# Tuning an antibody Fv against an anti-sigma factor antagonist

The target was an anti-sigma factor antagonist from Desulfonatronospira, or possibly one domain of it. The binder was an antibody Fv, numbered here sequentially along each chain.

Target: MERVHIEDKGNMLIVDISREMTMEIVDDLKKEFEDLFSRPWQVMALDLSGVAFMDSAGIGFVTALNNRSLQEGRKFCLLNPSEQVIKTLKLVNLWDLFATYPSLEEISRSLNLEQS

Starting Fv: VH: DVQLQESGPSLVKPSQTLSLTCSVTGDSITNQRWSWIRKFPGNRLEYMGFVGQLGSTEYNPSLKSRISITRDTSKNQYYLDLNSVTTEDTATYYCANKFFDYWGQGTLVTVSA VL: DIVLTQSPATLSVTPGNSVSLSCRASQSVKDNLHWYQQKSHESPRLLIKYASTLMSGIPSRFSGSGSGTDFTLSINSVETEDFGMYFCQQNQYYPPTFGGGTKLEIK

Co-folded model of the target and the binder:
């Protein structure tokens, strides 16, 4: 899925969104939602570097990923969100809900993925 | 801004391995997927494959048995190896980012005896 | 693989006139169809992403339309700098594929 790319290696799953997170895109992502959690990852990083805009459907989906990850004892984080996405999450008081990192290296260091 | 630059030999003999380097500046190669694309004489473009942020690869099925894409994160470079080349592999080879909005200049590789 | 068929293969136009370039997909690619310009001795330049979204820095005389299988790139009042090759590219199904191109040349 070229709007969504999944890289699954080791303990990490990168979900790379290449487009604005609106209702149409979220509907496509929901079809893959159960597949994402069927995989054996321990850290899911949602790469938002290609996302310039997120509406309420997108916010809801990101929140659902975070909540499901926590329920299963797994970690979830945002990777490289744009300034506009950050502002949107702050506006709706959800920014502090998510662990956020500017790069894969920062994720690895913060979560001790390769050293523990 | 991201910049990409291809380098490698311009002439390769049939049956040999074509090996190219893409040097990336302006961003870490661990921050995107990075691709190889080639343009044949006659203007036909072919996507070849990519290396991902975690180092995994995906290849065009048409090249699967012959292609290898690797990277060296310490040099911020990624590489193309195309095995067992023939004259039909003569093309201009481009490196590109995940959205194909940044391309290298391209390098012409001629496969000839 | 998804086949993208571009027509015409060559389009001759007098500067100032408007043109439309066609791209047809062998099956629906939704709106995941992108347009590139390539001038002689240059790398491809992304003009339009997702059928109709104009990239930053691209003149407003360029526009794109279509969805599913039929797509059009329009250039209003062609300028001399617009001559070159135009390619469509789909990213809905792996592998990404390109159309055969339309050459836009001076009449």
């Amino acid at each position: 899925m070229e709007r969504v790319h999944i890289e699954d290696k080791g303990n990490m799953l990168i979900v790379d969104i290449s487009r604005e997170m609106t209702m149409e895109i979220v509907d496509d992502l929901k079809k893959e939602f159960e597949d994402l959690f069927s995989r054996p990852w321990q850290v899911m990083a949602l790469d938002l570097s290609g996302v310039a805009f997120m509406d309420s459907a997108g916010i809801g989906f990101v929140t659902a990923l975070n909540n499901r990850s926590l329920q299963e004892g797994r970690k979830f984080c945002l990777l490289n969100p744009s300034e506009q996405v950050i502002k949107t999450l702050k506006l709706v008081n959800l920014w502090d809900l998510f662990a956020t990192y500017p790069s894969l290296e920062e994720i690895s260091r913060s979560l001790n993925l390769e050293q523990s | 801004d991201v910049q990409l630059q291809e380098s490698g030999p311009s002439l390769v003999k049939p049956s040999q391995t074509l090996s190219l380097t893409c040097s990336v500046t302006g961003d870490s190669i661990t921050n995107q997927r990075w691709s190889w694309i080639r343009k044949f004489p006659g203007n036909r473009l072919e996507y070849m494959g990519f290396v991902g942020q975690l180092g995994s690869t995906e290849y065009n099925p048409s090249l699967k048995s012959r292609i290898s894409i690797t990277r060296d994160t310490s040099k911020n470079q990624y590489y193309l190896d195309l095995n067992s080349v023939t004259t039909e592999d003569t093309a201009t080879y481009y490196c590109a980012n995940k959205f194909f909005d940044y391309w290298g200049q391209g390098t012409l590789v001629t496969v000839s005896a | 693989d998804i086949v993208l068929t571009q027509s015409p293969a060559t389009l001759s136009v007098t500067p100032g006139n408007s043109v439309s370039l066609s791209c047809r997909a062998s099956q629906s690619v939704k709106d995941n169809l992108h347009w590139y310009q390539q001038k002689s001795h240059e790398s491809p330049r992304l003009l339009i992403k997702y059928a109709s979204t104009l990239m930053s820095g691209i003149p407003s005389r360029f526009s794109g339309s279509g969805s599913g299988t039929d797509f059009t790139l329009s250039i209003n009042s062609v300028e001399t700098e617009d001559f070159g090759m135009y390619f469509c590219q789909q990213n809905q199904y792996y592998p990404p594929t390109f159309g055969g191109g339309t050459k836009l040349e001076i009449k």

Below, binder residues carry a VH or VL label, and unlabelled residues belong to the target. The site centred on strands bearing H5, E7, K9, M12, I14, D16 and D47, with the helical L104 nearby. Loops contributed M1, E2, R3, S18, R19, S49 and G50. In the starting model, CDR-H2 lay along the strand around E7, VH R33 and VH K98 paired with D16, and the light chain reached E2 and R19.

Nobody measured binding here: every structure and outcome came from a prediction model.

## Round 1: VH L54H

For VH L54H, the predicted call was much worse than the starting design. The leucine, in CDR-H2, had packed against E7, K9, M12, I14 and L104 while its backbone hydrogen-bonded to E7 and K9. With histidine, the Fv could not be placed reliably on the target. A flat, polar ring was probably a poor match for this largely greasy patch.

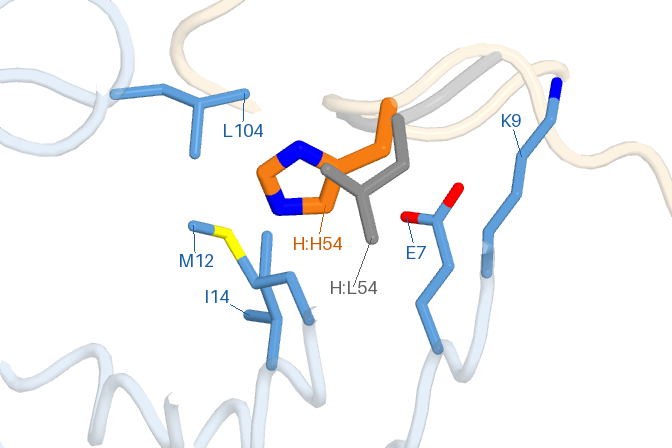
VH L54H overlaid on the earlier pose near E7, K9, M12, I14 and L104, with the old side chain gray, the new one orange and target residues blue. These views use one predicted model apiece and draw its polar contacts as dashes; the discussion ignores those that don't recur across predictions.

## Round 2: VH L54V

Where VH L54V was made, the computed affinity fell sharply. Valine kept the hydrocarbon character, yet no dependable pose emerged. It is shorter than leucine and branches next to the backbone, so it may have failed to reach M12, I14 and L104. Hydrophobicity alone did not seem to be enough.

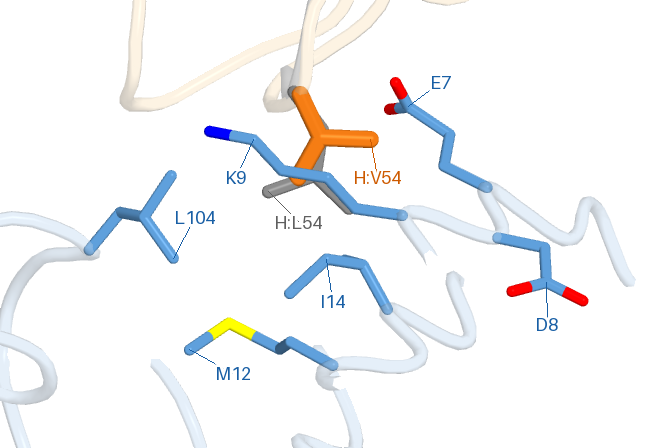
VH L54V beside E7, K9, M12, I14 and L104.

## Round 3: VH F99Y and VL Y50P

The variant with VH F99Y and VL Y50P was predicted to be far less able to bind. VH F99, in CDR-H3, had rested on S18 and G50, and VL Y50, in CDR-L2, on R19. The new complex was too uncertain to read. Proline removed an aromatic face and constrained the backbone, while tyrosine added a hydroxyl needing room and a partner. Either could have been responsible.

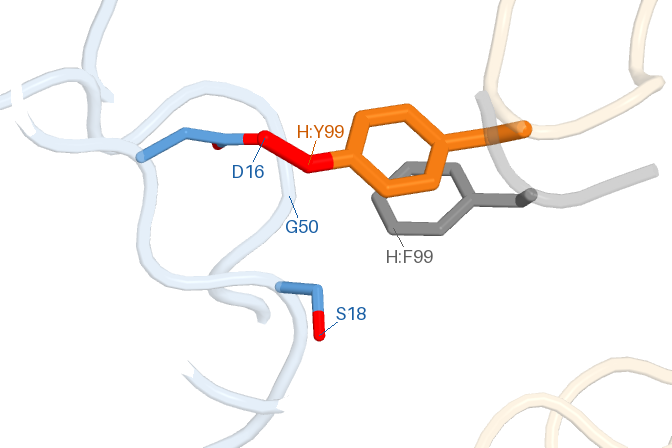
VH F99Y with D16, S18 and G50.

## Round 4: VH L54R

In the model, VH L54R left the Fv binding much less tightly. Arginine might in principle have paired with E7, but no convincing pose replaced the one leucine had supported. I suspect a long, charged side chain was costly among M12, I14 and L104, especially next to the positive K9.

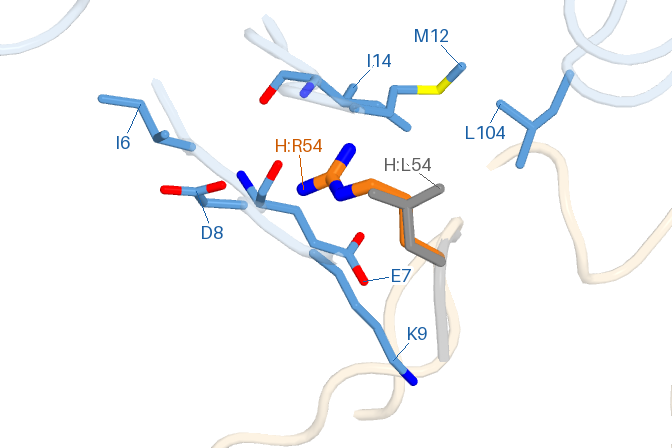
VH L54R superimposed on the earlier pose, near E7, K9, M12, I14 and L104.

## Round 5: VL Y50S

According to the prediction, the VL Y50S variant bound worse than the best design so far, still the starting Fv. Tyrosine had packed against R19, whereas serine made no lasting contact with the target. Aromatic rings make good resting surfaces for arginine, and serine was presumably too small to provide one.

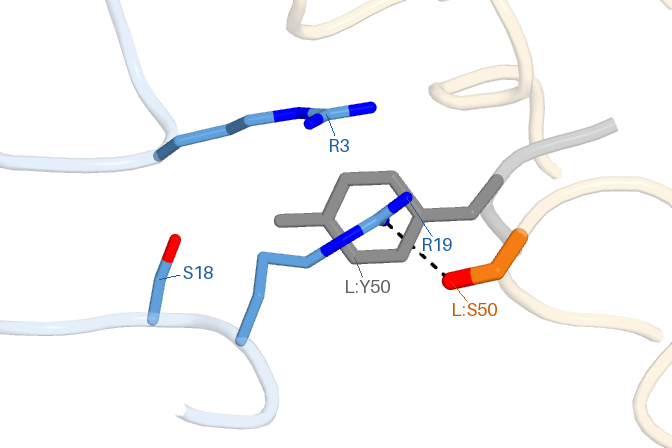
VL Y50S facing R3, S18 and R19.

## Round 6: VH T30M and VL Q92H

The computed call on VH T30M with VL Q92H was worse. Both sat at the rim: VH T30, in CDR-H1, had grazed L104, and VL Q92, in CDR-L3, had brushed M1 and E2. The variant gave no trustworthy pose, and such faint original contacts did not explain the loss or say which swap caused it.

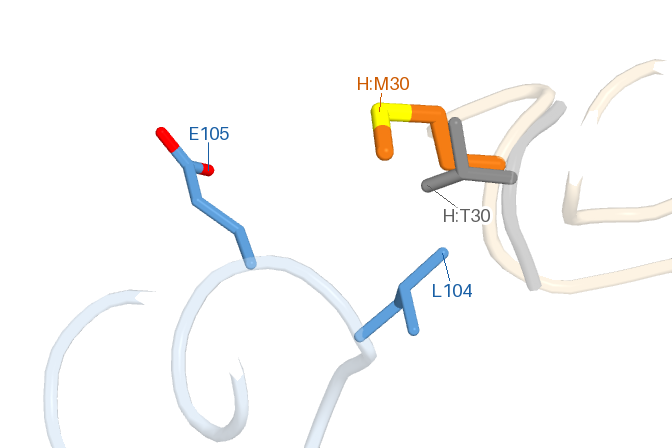
VH T30M next to L104 and E105.

## Round 7: VH F99Q and VL D31G

With VH F99Q and VL D31G, predicted affinity dropped steeply. The pair removed the ring lying on S18 and G50 along with the CDR-L1 carboxylate that formed a salt bridge to R19, and the model no longer settled on a pose. Both losses plausibly weakened the hold on these loops, but their shares could not be separated.

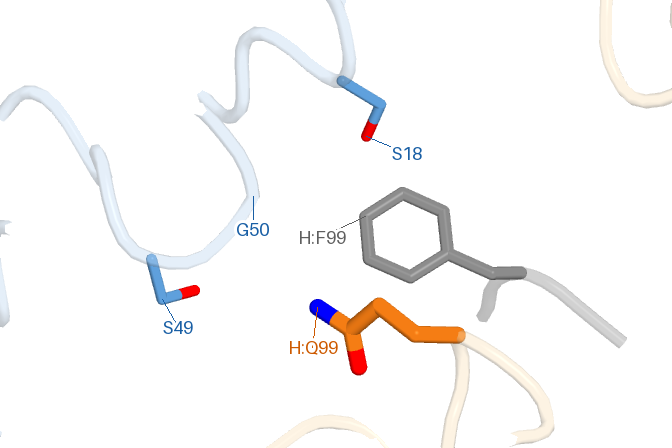
VH F99Q near S18, S49 and G50.

## Round 8: VH K98R and VL N32D

The variant carrying VH K98R and VL N32D was predicted to be better able to bind. The CDR-H3 lysine had made a salt bridge to D16 and a hydrogen bond to S49. Arginine kept both, added a salt bridge to D47 and hydrogen-bonded to the backbone of I17. Its broad guanidinium group can serve several acceptors at once, which seemed to suit this acidic spot.

The CDR-L1 residue merely went from grazing E2 to grazing M1. The contacts therefore pointed toward the arginine, but neither swap was tested alone. Both were carried forward in the new best design so far.

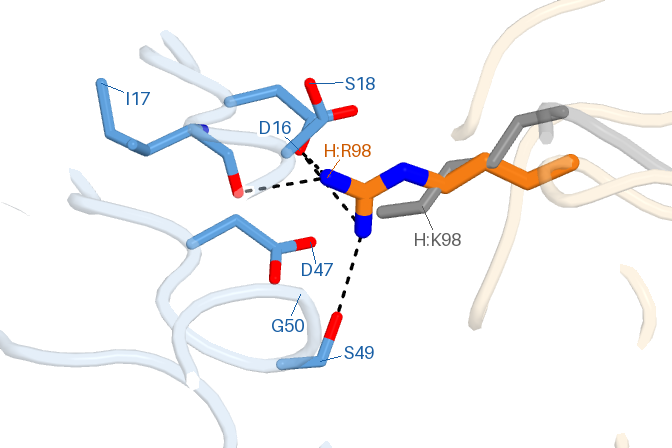
VH K98R among D16, I17, S18, D47, S49 and G50.

## Round 9: VH F99M

VH F99M probably left the Fv binding less tightly, going by the model. Phenylalanine had packed on S18 and G50, but methionine only skimmed S18. Glycine leaves its backbone exposed, and a flat ring likely covered that surface better than a thin, flexible chain could.

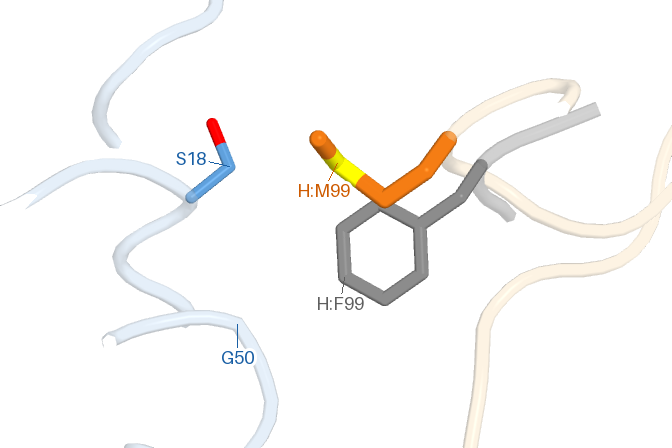
VH F99M alongside S18 and G50.

## Round 10: VL Q92D

The prediction had VL Q92D binding about as well as the best design so far. Glutamine had by then been lightly touching M1 and R3, and aspartate lightly touched M1 and E2. The new charge found no salt bridge, consistent with a peripheral position. The swap was not kept.

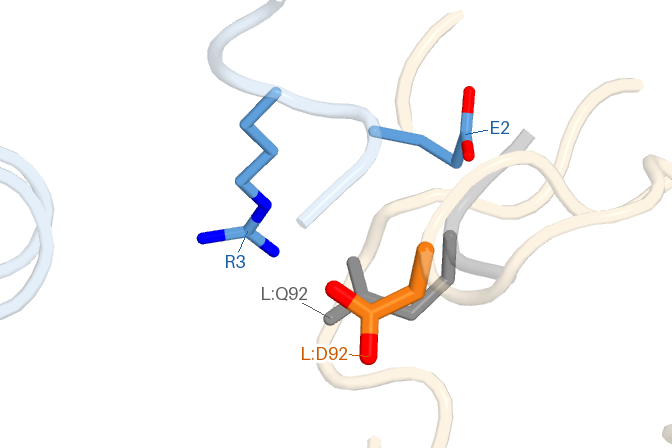
VL Q92D near E2 and R3.

## Round 11: VL Y50W

For VL Y50W, the modelled call was better. In the best design so far, tyrosine had packed on R19 and hydrogen-bonded to the backbone of S18. Tryptophan gave up that bond but packed against both R3 and R19, and VL D31 gained a salt bridge to R3. Taken with the serine result, this suggested that aromatic surface against the arginines mattered more than a hydroxyl. The tryptophan was carried forward.

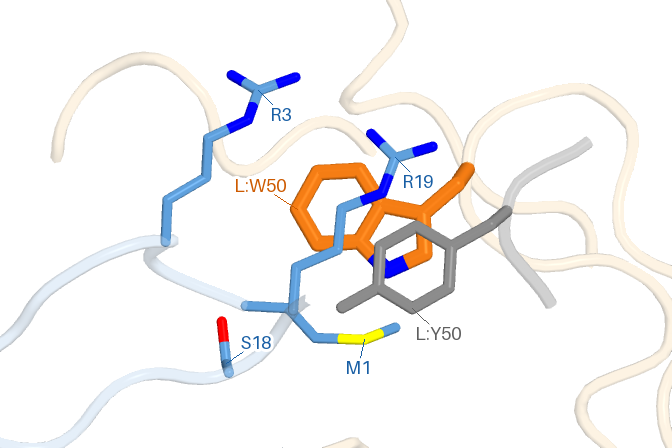
VL Y50W with M1, R3, S18 and R19.

## Round 12: VH L54F and VL Y94R

Where VH L54F and VL Y94R were combined, computed affinity fell a long way, and no reliable pose remained. The leucine had been nestled against M12, I14 and L104, whereas VL Y94, in CDR-L3, had only brushed E2. Given the earlier rounds, an ill-fitting ring at VH 54 was the natural suspect, although a contribution from the arginine could not be excluded.

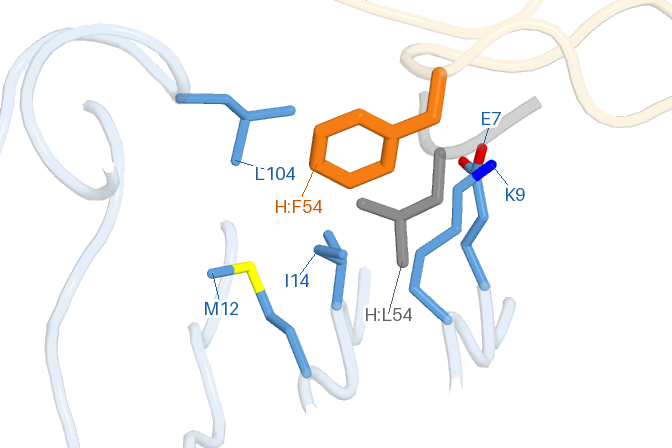
VH L54F beside E7, K9, M12, I14 and L104.

## Round 13: VL Y94S

The VL Y94S variant was predicted to be roughly as able to bind as the best design so far. The tyrosine's faint contact with E2 disappeared, and serine found no stable replacement. Meanwhile, VL D32 hydrogen-bonded to the backbone of M1, and VL W50 packed against M1. Either the ring contributed little or these adjustments compensated. The swap was not retained.

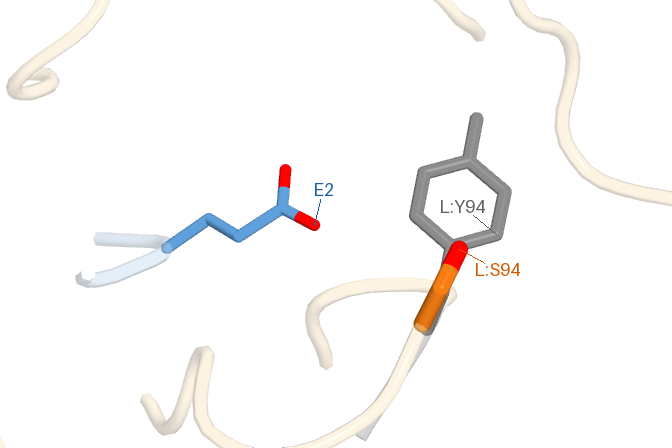
VL Y94S near E2.

## Round 14: VL N91I

By the model's estimate, VL N91I left the Fv binding more tightly. This CDR-L3 asparagine had packed on E2, while isoleucine made only glancing contact with M1 and E2. Elsewhere, VL D32 gained packing and a salt bridge with R3, and VH R98 packed onto D16. Against that, VH Q53 lost its hydrogen bond to D47, VH F99 its packing on S18, and VL W50 its packing on R3.

The isoleucine's own contacts did not explain the gain, so it may have acted by repositioning neighbouring loops. It was carried forward.

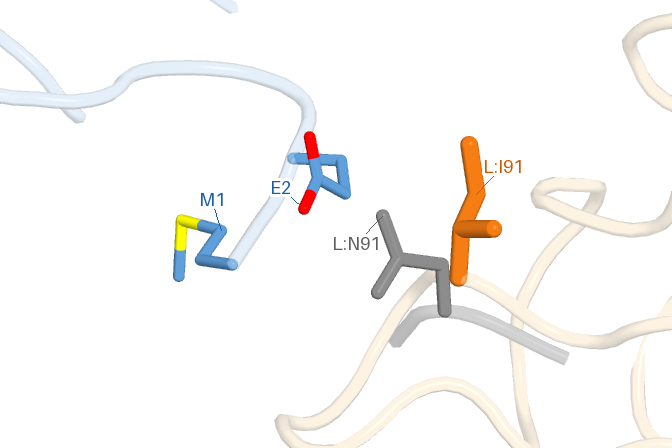
VL N91I next to M1 and E2.

## Round 15: VH L54I

According to the prediction, VH L54I bound worse than the best design so far. Isoleucine packed on the same residues as leucine and kept the backbone hydrogen bond to E7, but the one to K9 passed to VH G55. Branching next to the backbone may have nudged the loop along the strand. Since even this isomer fell short, the patch appeared to prefer leucine's particular shape.

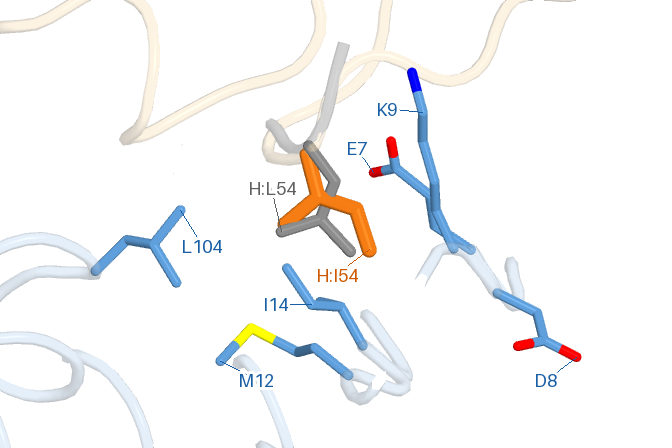
VH L54I among E7, K9, M12, I14 and L104.

## The best design and what the target wants

The best design overall came from round 14 and carried VH K98R, VL N32D, VL Y50W and VL N91I. It was predicted to bind far better than the starting Fv, with a confidently modelled interface.

Final Fv: VH: DVQLQESGPSLVKPSQTLSLTCSVTGDSITNQRWSWIRKFPGNRLEYMGFVGQLGSTEYNPSLKSRISITRDTSKNQYYLDLNSVTTEDTATYYCANRFFDYWGQGTLVTVSA VL: DIVLTQSPATLSVTPGNSVSLSCRASQSVKDDLHWYQQKSHESPRLLIKWASTLMSGIPSRFSGSGSGTDFTLSINSVETEDFGMYFCQQIQYYPPTFGGGTKLEIK

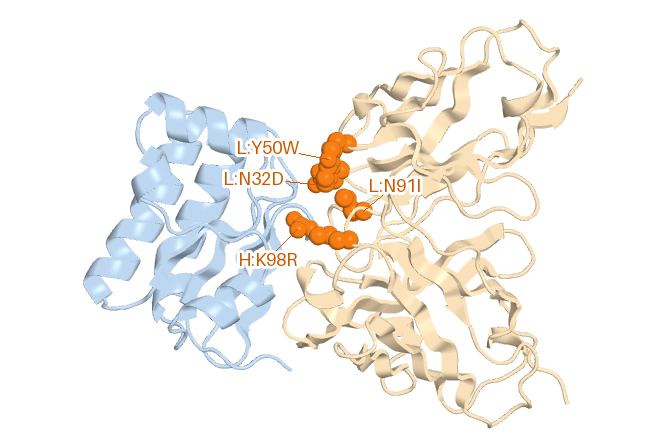
The whole final complex, with the target pale blue, the Fv pale orange and side chains that differ from the start as orange spheres.

Along the target's strands, the predictions favored backbone hydrogen bonds from VH Q53 through VH S56 to E7, with leucine at VH 54 set against M12, I14 and L104. Around D16 and D47 they favored positive, hydrogen-bonding side chains: VH R33 paired with D16, and VH R98 bridged both acids while reaching I17, S18 and S49. Beside them, VH F50 packed on H5 and VH F99 covered G50.

The basic patch of R3 and R19 favored acids and a broad ring. VL D31 and VL D32 each paired with both arginines in the final model, and VL W50 lay on S18 and R19. Isoleucine was preferred to asparagine at VL 91, apparently indirectly, while VL 92 and VL 94 each tolerated a lone swap. VL K30 remained close to the like-charged R3, a possible liability that went untested.

Above all, the predictions argued against replacing VH L54, whether with a shorter, differently branched, polar or charged residue. They also disfavored giving up the aromatic rings at VH 99 and VL 50.